A minibinder for a Rhodobacterales YheO-like PAS domain protein

The surface this binder covers lies near the C-terminal end of a YheO-like PAS domain protein from Rhodobacterales. Short helices and loops there present a patch of proline, tyrosine and methionine, bordered by polar and mostly positively charged groups. Every structure and outcome below is computed, with no binding measurement behind it.

Target sequence: MRKIFRNYVPIADSLAALLSPHAEVVLHDLETDTVAYIVNPISGRKVGDPSETAMDENISLDLDVMGPYPKVSRDLHRMKSTTAVLRDENGAAAGLFCVNLDVSRFDAAAEMLQSLIGIPEQADQPSVLFETDWREQINTRIYDFLRERRTSLEAMTRDERTEMIQALDANGAFSIRNSPTYVSQLLGISRATLYKAMRPARDKSNDLGSGL

Starting binder sequence: SDAELEQLRRYFLVAMEAIADGDPLENLDEVLQLLIEDIDNSGVAGEPEVREMRRIAQIAYDEVRRLMNQ

Co-folded model of the target and the binder:
Amino acid sequence: MRKIFRNYVPIADSLAALLSPHAEVVLHDLETDTVAYIVNPISGRKVGDPSETAMDENISLDLDVMGPYPKVSRDLHRMKSTTAVLRDENGAAAGLFCVNLDVSRFDAAAEMLQSLIGIPEQADQPSVLFETDWREQINTRIYDFLRERRTSLEAMTRDERTEMIQALDANGAFSIRNSPTYVSQLLGISRATLYKAMRPARDKSNDLGSGL
Amino acid sequence: SDAELEQLRRYFLVAMEAIADGDPLENLDEVLQLLIEDIDNSGVAGEPEVREMRRIAQIAYDEVRRLMNQ
């Protein structure tokens, strides 16, 4: 094993131990195109095996770190992978430090949890019991406004946006902490624009541009 | 009126969130200027809560103006 890899062996061992048994860590020697070191070899690879790095479309030696990117094991397990380029003193790519995390069991656990806590979408919403979902209440009012006007967030006119904001304000939306930030981000406007749109409309005034 | 006071509370919340999130100085300048104007033109400018809002807004506005002139 070349000297450049020596200090990375304990790091590879530490990562594999932390994530045991789900992570394989591989050091590739780019000079020989072989596996220089491997810990927890989920892939079944061993030291000295061909690395075949030129065949991996996710690898660019011009970058320092790649990923996370998807990878599929021979056993068809979904992997989440990162690759770091190890460079010599001249900055040339000399090796790869790869972490391959098998996420298939996490996927299965997530699906199991989702089936357990997944409740069919409620047609009715007990608004008193779910007050904490004020974002959904705002989203519903925005959706209803867009549907009634037959428009979208992208196509909505400035006057329509002002009417929407004033309707939200009349419903008490902007009394809720963080709702100004949420709405301004959703509409893609500044808080200054939001503020101006909340102000009452004025007829025949050039100051009508306060919401513009 | 109570409606007017509630409206100024909502305006003040918009301004305070803009400051807390570090909005661009030009946007903070505009929001704070509008808030001070709305307070001063309100029928509740004399209320203790509103006077405190105005004091805070003025301090923030003066600091924003100072930073813009650097």

The binder has 70 residues, so higher residue numbers always belong to the target. Its first helix lays Y11, L13 and V14 across target P180, Y195 and M198, while its second runs along A192, Y195 and K196. Each mutant is compared with the parent sequence, meaning the best design up to that point.

What does Y61L do in the binder's third helix? Result: predicted binding is about the same, and the parent sequence stays. Neither tyrosine nor leucine makes lasting contact with the target from here.

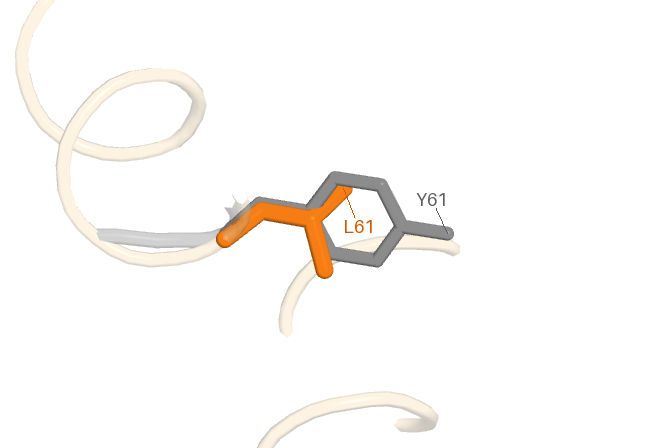
Binder replacement Y61L, with the old side chain gray and the new one orange; target residues, blue in close-ups, are too distant to appear. These views use one predicted model apiece and draw its polar contacts as dashes; the text follows the consensus of the predictions, so the two can differ.

What about A18W, D21H and N27Y together? Result: the combination is expected to hurt badly and is dropped. In the parent, binder A18 and D21 rest against target R191, with D21 forming a salt bridge to it and a hydrogen bond to T181, while N27 grazes S190 and A192. The mutant cannot be placed reliably on the target. Crowding by larger rings and loss of the negative charge are both plausible causes.

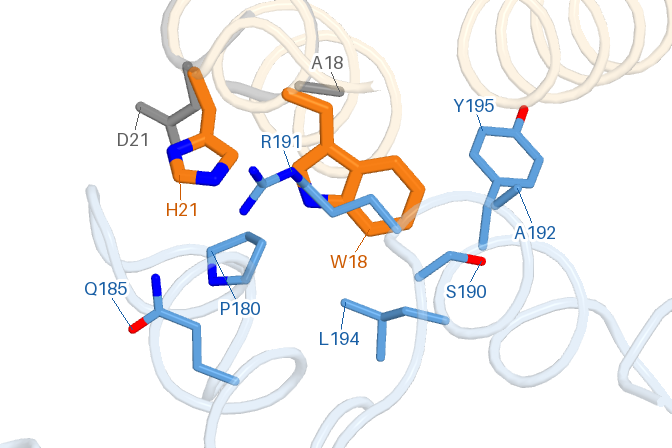
A18W and D21H laid onto the parent pose, near target P180, R191 and Y195.

Does Q7R, early in the first helix, make a difference? Result: little change is expected, so Q7 stays. Neither side chain settles against the target, and the added charge finds no steady partner there.

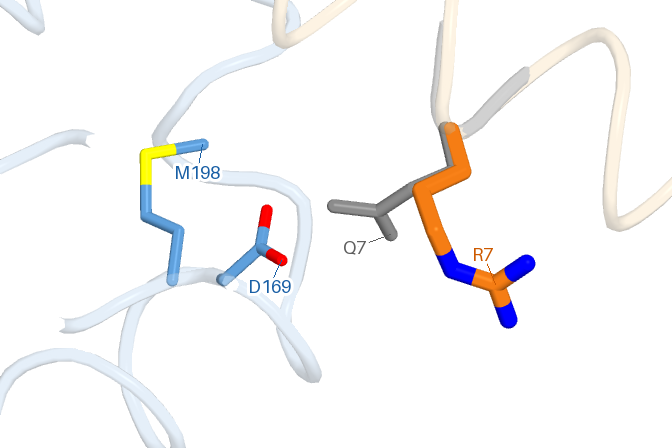
Q7R with target D169 and M198.

How does N27Q fare alongside Y61L? Result: the pair is expected to help, and both replacements enter the parent sequence. Where binder N27 only brushes target S190 and A192, glutamine, longer by a methylene group, sits against A192. L61 remains away from the interface. Since Y61L alone changes little, N27Q is the likelier contributor.

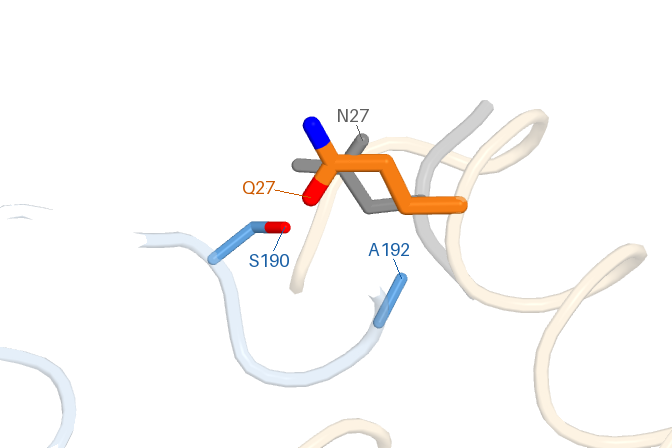
N27Q with target S190 and A192.

What happens with V14M and E17D in the middle of the first helix? Result: this mutant is expected to hurt binding severely and is set aside. Binder V14 normally nestles among target P180, R191, L194, Y195 and M198. E17 lies against N178 and P180 and hydrogen bonds to the backbones of N178 and T181, as well as the T181 side chain. No dependable bound arrangement emerges for the mutant, and the two effects cannot be separated here.

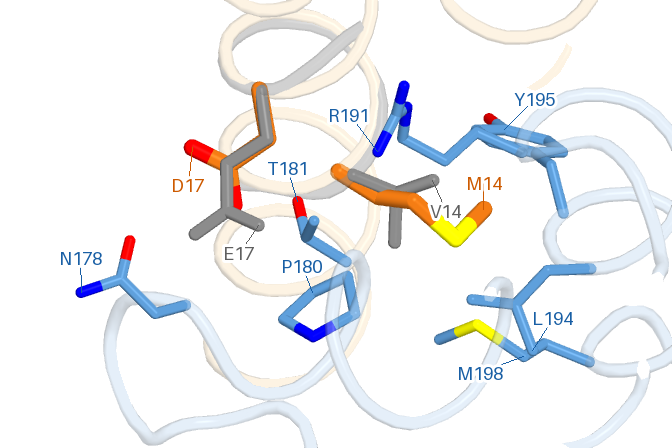
V14M and E17D laid onto the parent pose, with target N178, P180, T181 and Y195.

And E17D alone? Result: it is expected to hurt, so glutamate stays. Aspartate keeps the hydrogen bond to the target's N178 backbone and gains a backbone hydrogen bond with R191, but gives up the T181 bonds and the close fit against N178 and P180. Other contacts shift both ways: binder L13 gains target R177, for example, while V31 loses Y195. With the charge unchanged, the shorter reach is the probable problem.

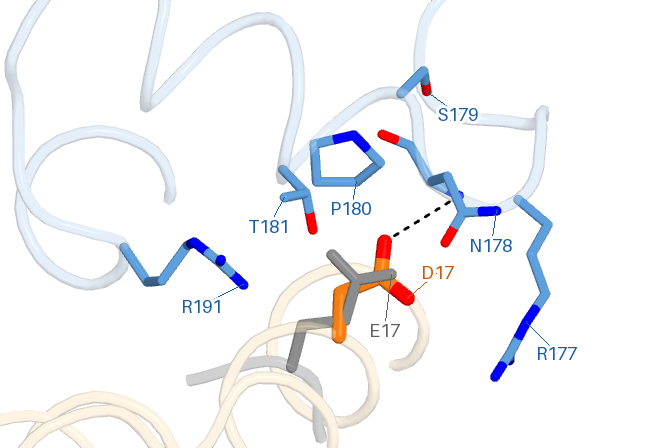
E17D with target N178, P180, T181 and R191.

What comes of pairing D23E, in the binder's loop, with L35Q in its second helix? Result: they are expected to hurt a great deal, and neither is kept. E23 retains the salt bridge to target R191, now also lying against it and bonding to its backbone. Q35 preserves leucine's contacts with target Y195 and adds a hydrogen bond. These contacts do not explain the decline.

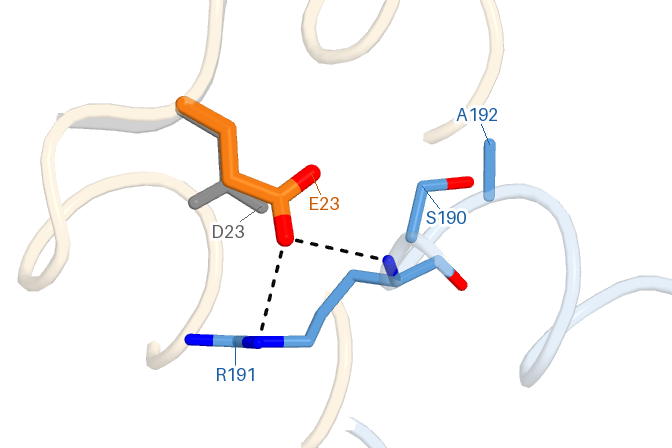
D23E with target S190, R191 and A192.

Does F12N in the first helix matter? Result: this replacement is expected to help and joins the parent sequence. Neither the aromatic ring nor the small polar amide has a steady target partner, so the interface contacts offer no explanation.

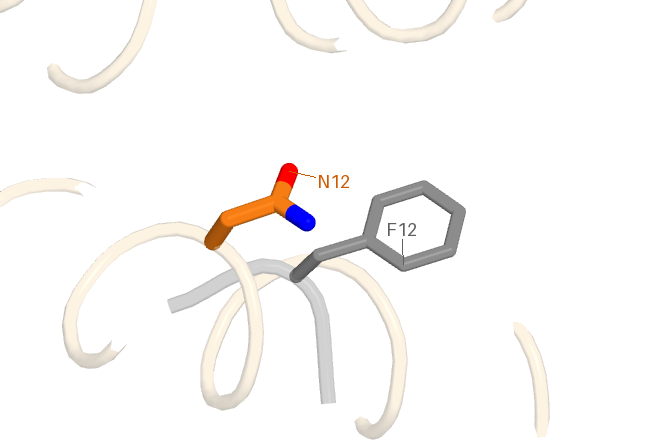
F12N, with no target residue near enough to draw.

What does L13T do next door? Result: threonine is expected to hurt, and leucine is retained. Both touch target P180. The longer, wholly nonpolar leucine may cover the proline ring better, and it generally suits a helix better than threonine does.

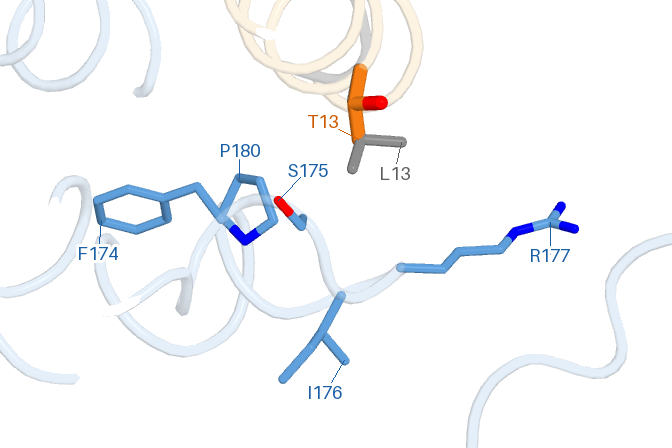
L13T with target F174, R177 and P180.

How does V14M behave by itself? Result: it is expected to hurt greatly, so valine stays. Methionine still reaches target P180, R191, Y195 and M198, along with L194. However, binder L13 comes away from P180, and E17 no longer lies against N178 and P180. The longer side chain seems to fit only at its neighbours' expense.

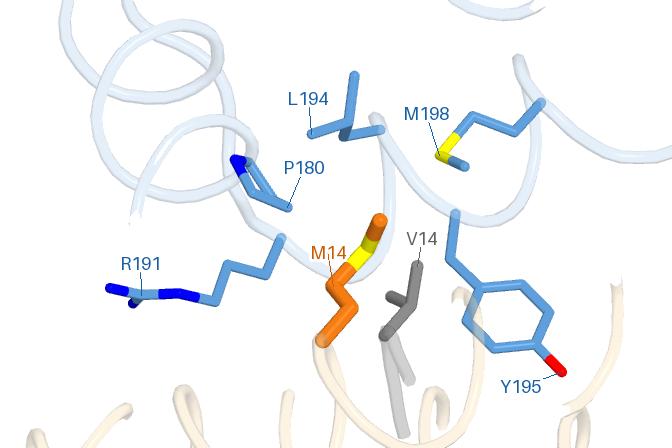
V14M among target P180, R191, L194, Y195 and M198.

What do V14M and E17D do now that the parent carries N12? Result: again they are expected to hurt severely and are discarded. M14 occupies the nonpolar patch but loses target R191, and D17 merely skims R177, T181 and R191, without glutamate's hydrogen bonds. Binder R10 and L13 lose their close fit to D169 and P180 respectively, and binder E6 ends up near the like charge of target D124. The disturbance appears to spread along the helix.

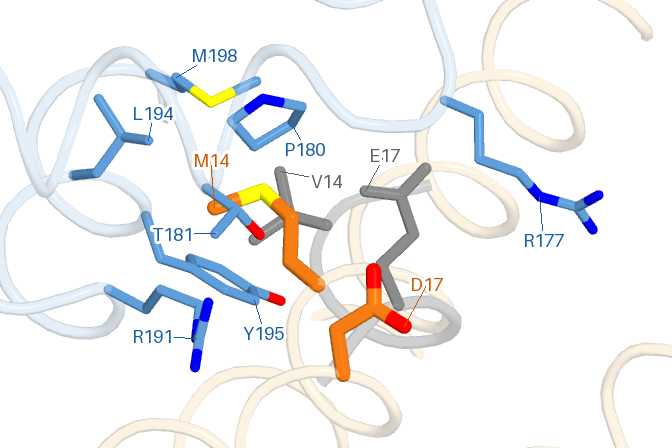
V14M and E17D with target R177, P180, T181, R191 and Y195.

What if R10E is combined with Q27F? Result: the two are expected to hurt considerably, leaving the parent unchanged. Binder R10 forms a salt bridge with target D169 and lies along F174 and S175, whereas Q27 only grazes S190 and A192 in this parent. The mutant has no trustworthy placement. Repulsion between E10 and D169 is a reasonable suspect, though the phenylalanine may contribute.

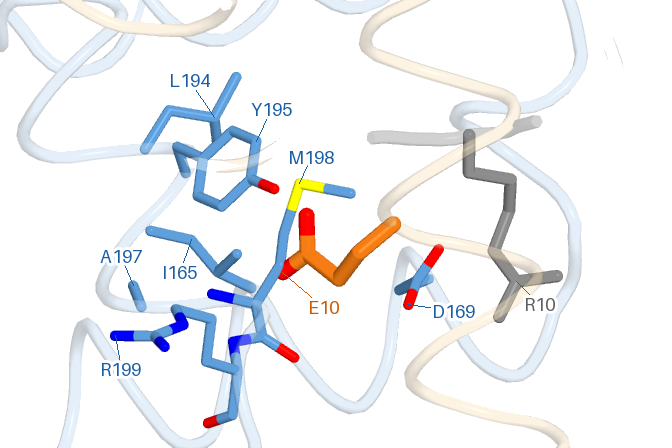
R10E laid onto the parent pose, near target D169, M198 and R199.

How does L35F play out in the second helix? Result: it is expected to neither help nor hurt, and L35 stays. Phenylalanine still leans on target Y195, though the backbone hydrogen bond disappears, and binder L13 picks up target R177. Either nonpolar side chain seems acceptable here.

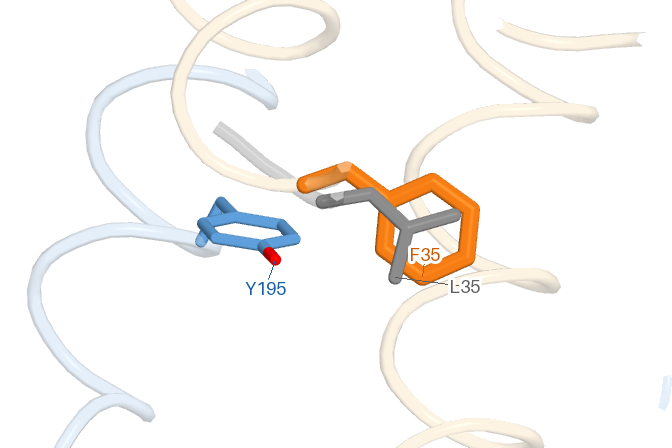
L35F with target Y195.

What follows from L13R, V31D and L61Y together? Result: this set is expected to hurt badly and is not carried forward. Binder L13 covers target P180, V31 meets A192 and Y195, and L61 lies off the interface. The mutant's position on the target is uncertain. Putting charges at these nonpolar contacts is a likelier cause than restoring Y61, given the neutral swap there earlier.

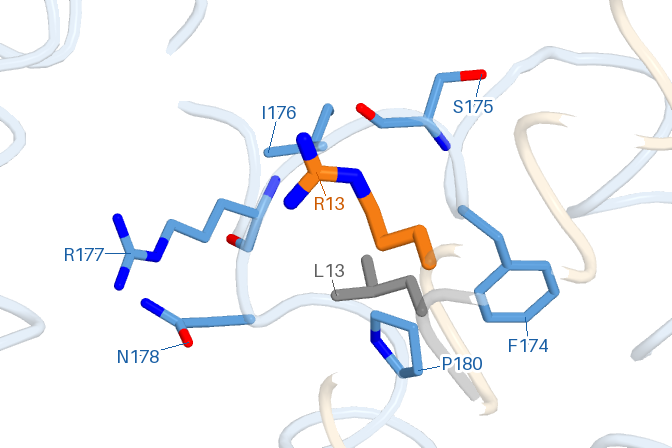
L13R with target R177, N178 and P180.

What is the effect of I19V, D21A and V50A? Result: together they are expected to help, and all three pass into the parent sequence. Binder positions 19 and 50 have no lasting target contact before or after. A21 gives up the salt bridge and scarcely reaches target R191, while binder E6 gains a hydrogen bond to target S175. No single replacement can take the credit, but the D21 salt bridge looks dispensable in this setting, perhaps because binder D23 still pairs with R191.

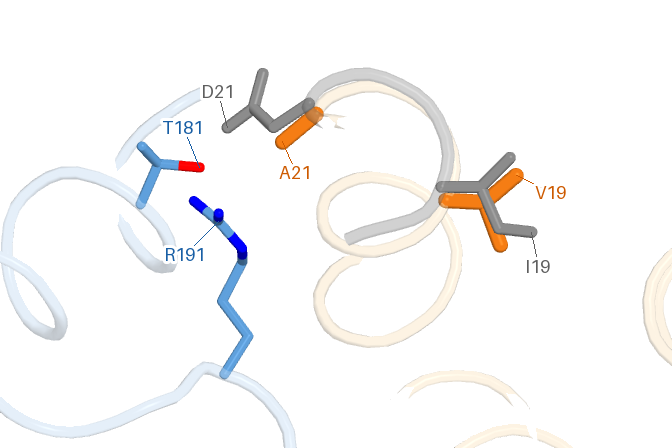
D21A and I19V with target T181 and R191.

How do E17M, D23I and E30N fare? Result: they are expected to hurt sharply, and the parent stands. Each removes a binder carboxylate: E17 bonds to target N178 and T181, D23 pairs with R191, and E30 pairs with K196. No reliable complex is predicted. Losing these polar attachments probably matters, although their separate shares are unknown.

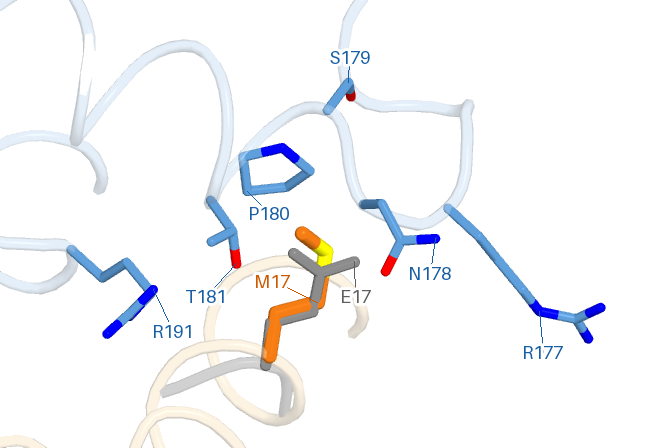
E17M laid onto the parent pose, with target N178, P180 and T181.

The best design overall carries F12N, I19V, D21A, N27Q, V50A and Y61L. It is predicted to be a far better binder than the starting design, and its interface is modelled with confidence.

Final binder sequence: SDAELEQLRRYNLVAMEAVAAGDPLEQLDEVLQLLIEDIDNSGVAGEPEAREMRRIAQIALDEVRRLMNQ

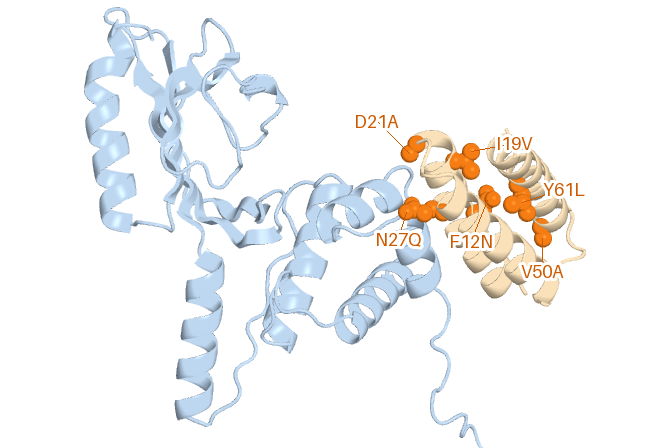
The final complex, with the target pale blue, the binder pale orange and side chains that differ from the start as orange spheres.

For this target, the predictions favor a closely fitted first helix. Single replacements support compact valine over methionine at binder position 14, amid target P180, Y195 and M198. They also support leucine over threonine at 13, against P180, and glutamate over aspartate at 17, where it reaches both N178 and T181. Binder Y11, V31, L34 and L35 surround target Y195 with aromatic and nonpolar groups, and phenylalanine is tolerated at 35.

Around that centre, the favored models match charges: binder R10 with target D169, D23 with R191, E30 with K196 and D38 with R199. None of these pairs is tested alone. Glutamine seems useful at binder position 27, and 21 need not be acidic. The predictions argue against lengthening residue 14 or shortening 17 and, less directly, against charging 13 and 31, reversing the charge at 10, combining D23E with L35Q, or stripping away the acids at 17, 23 and 30 together.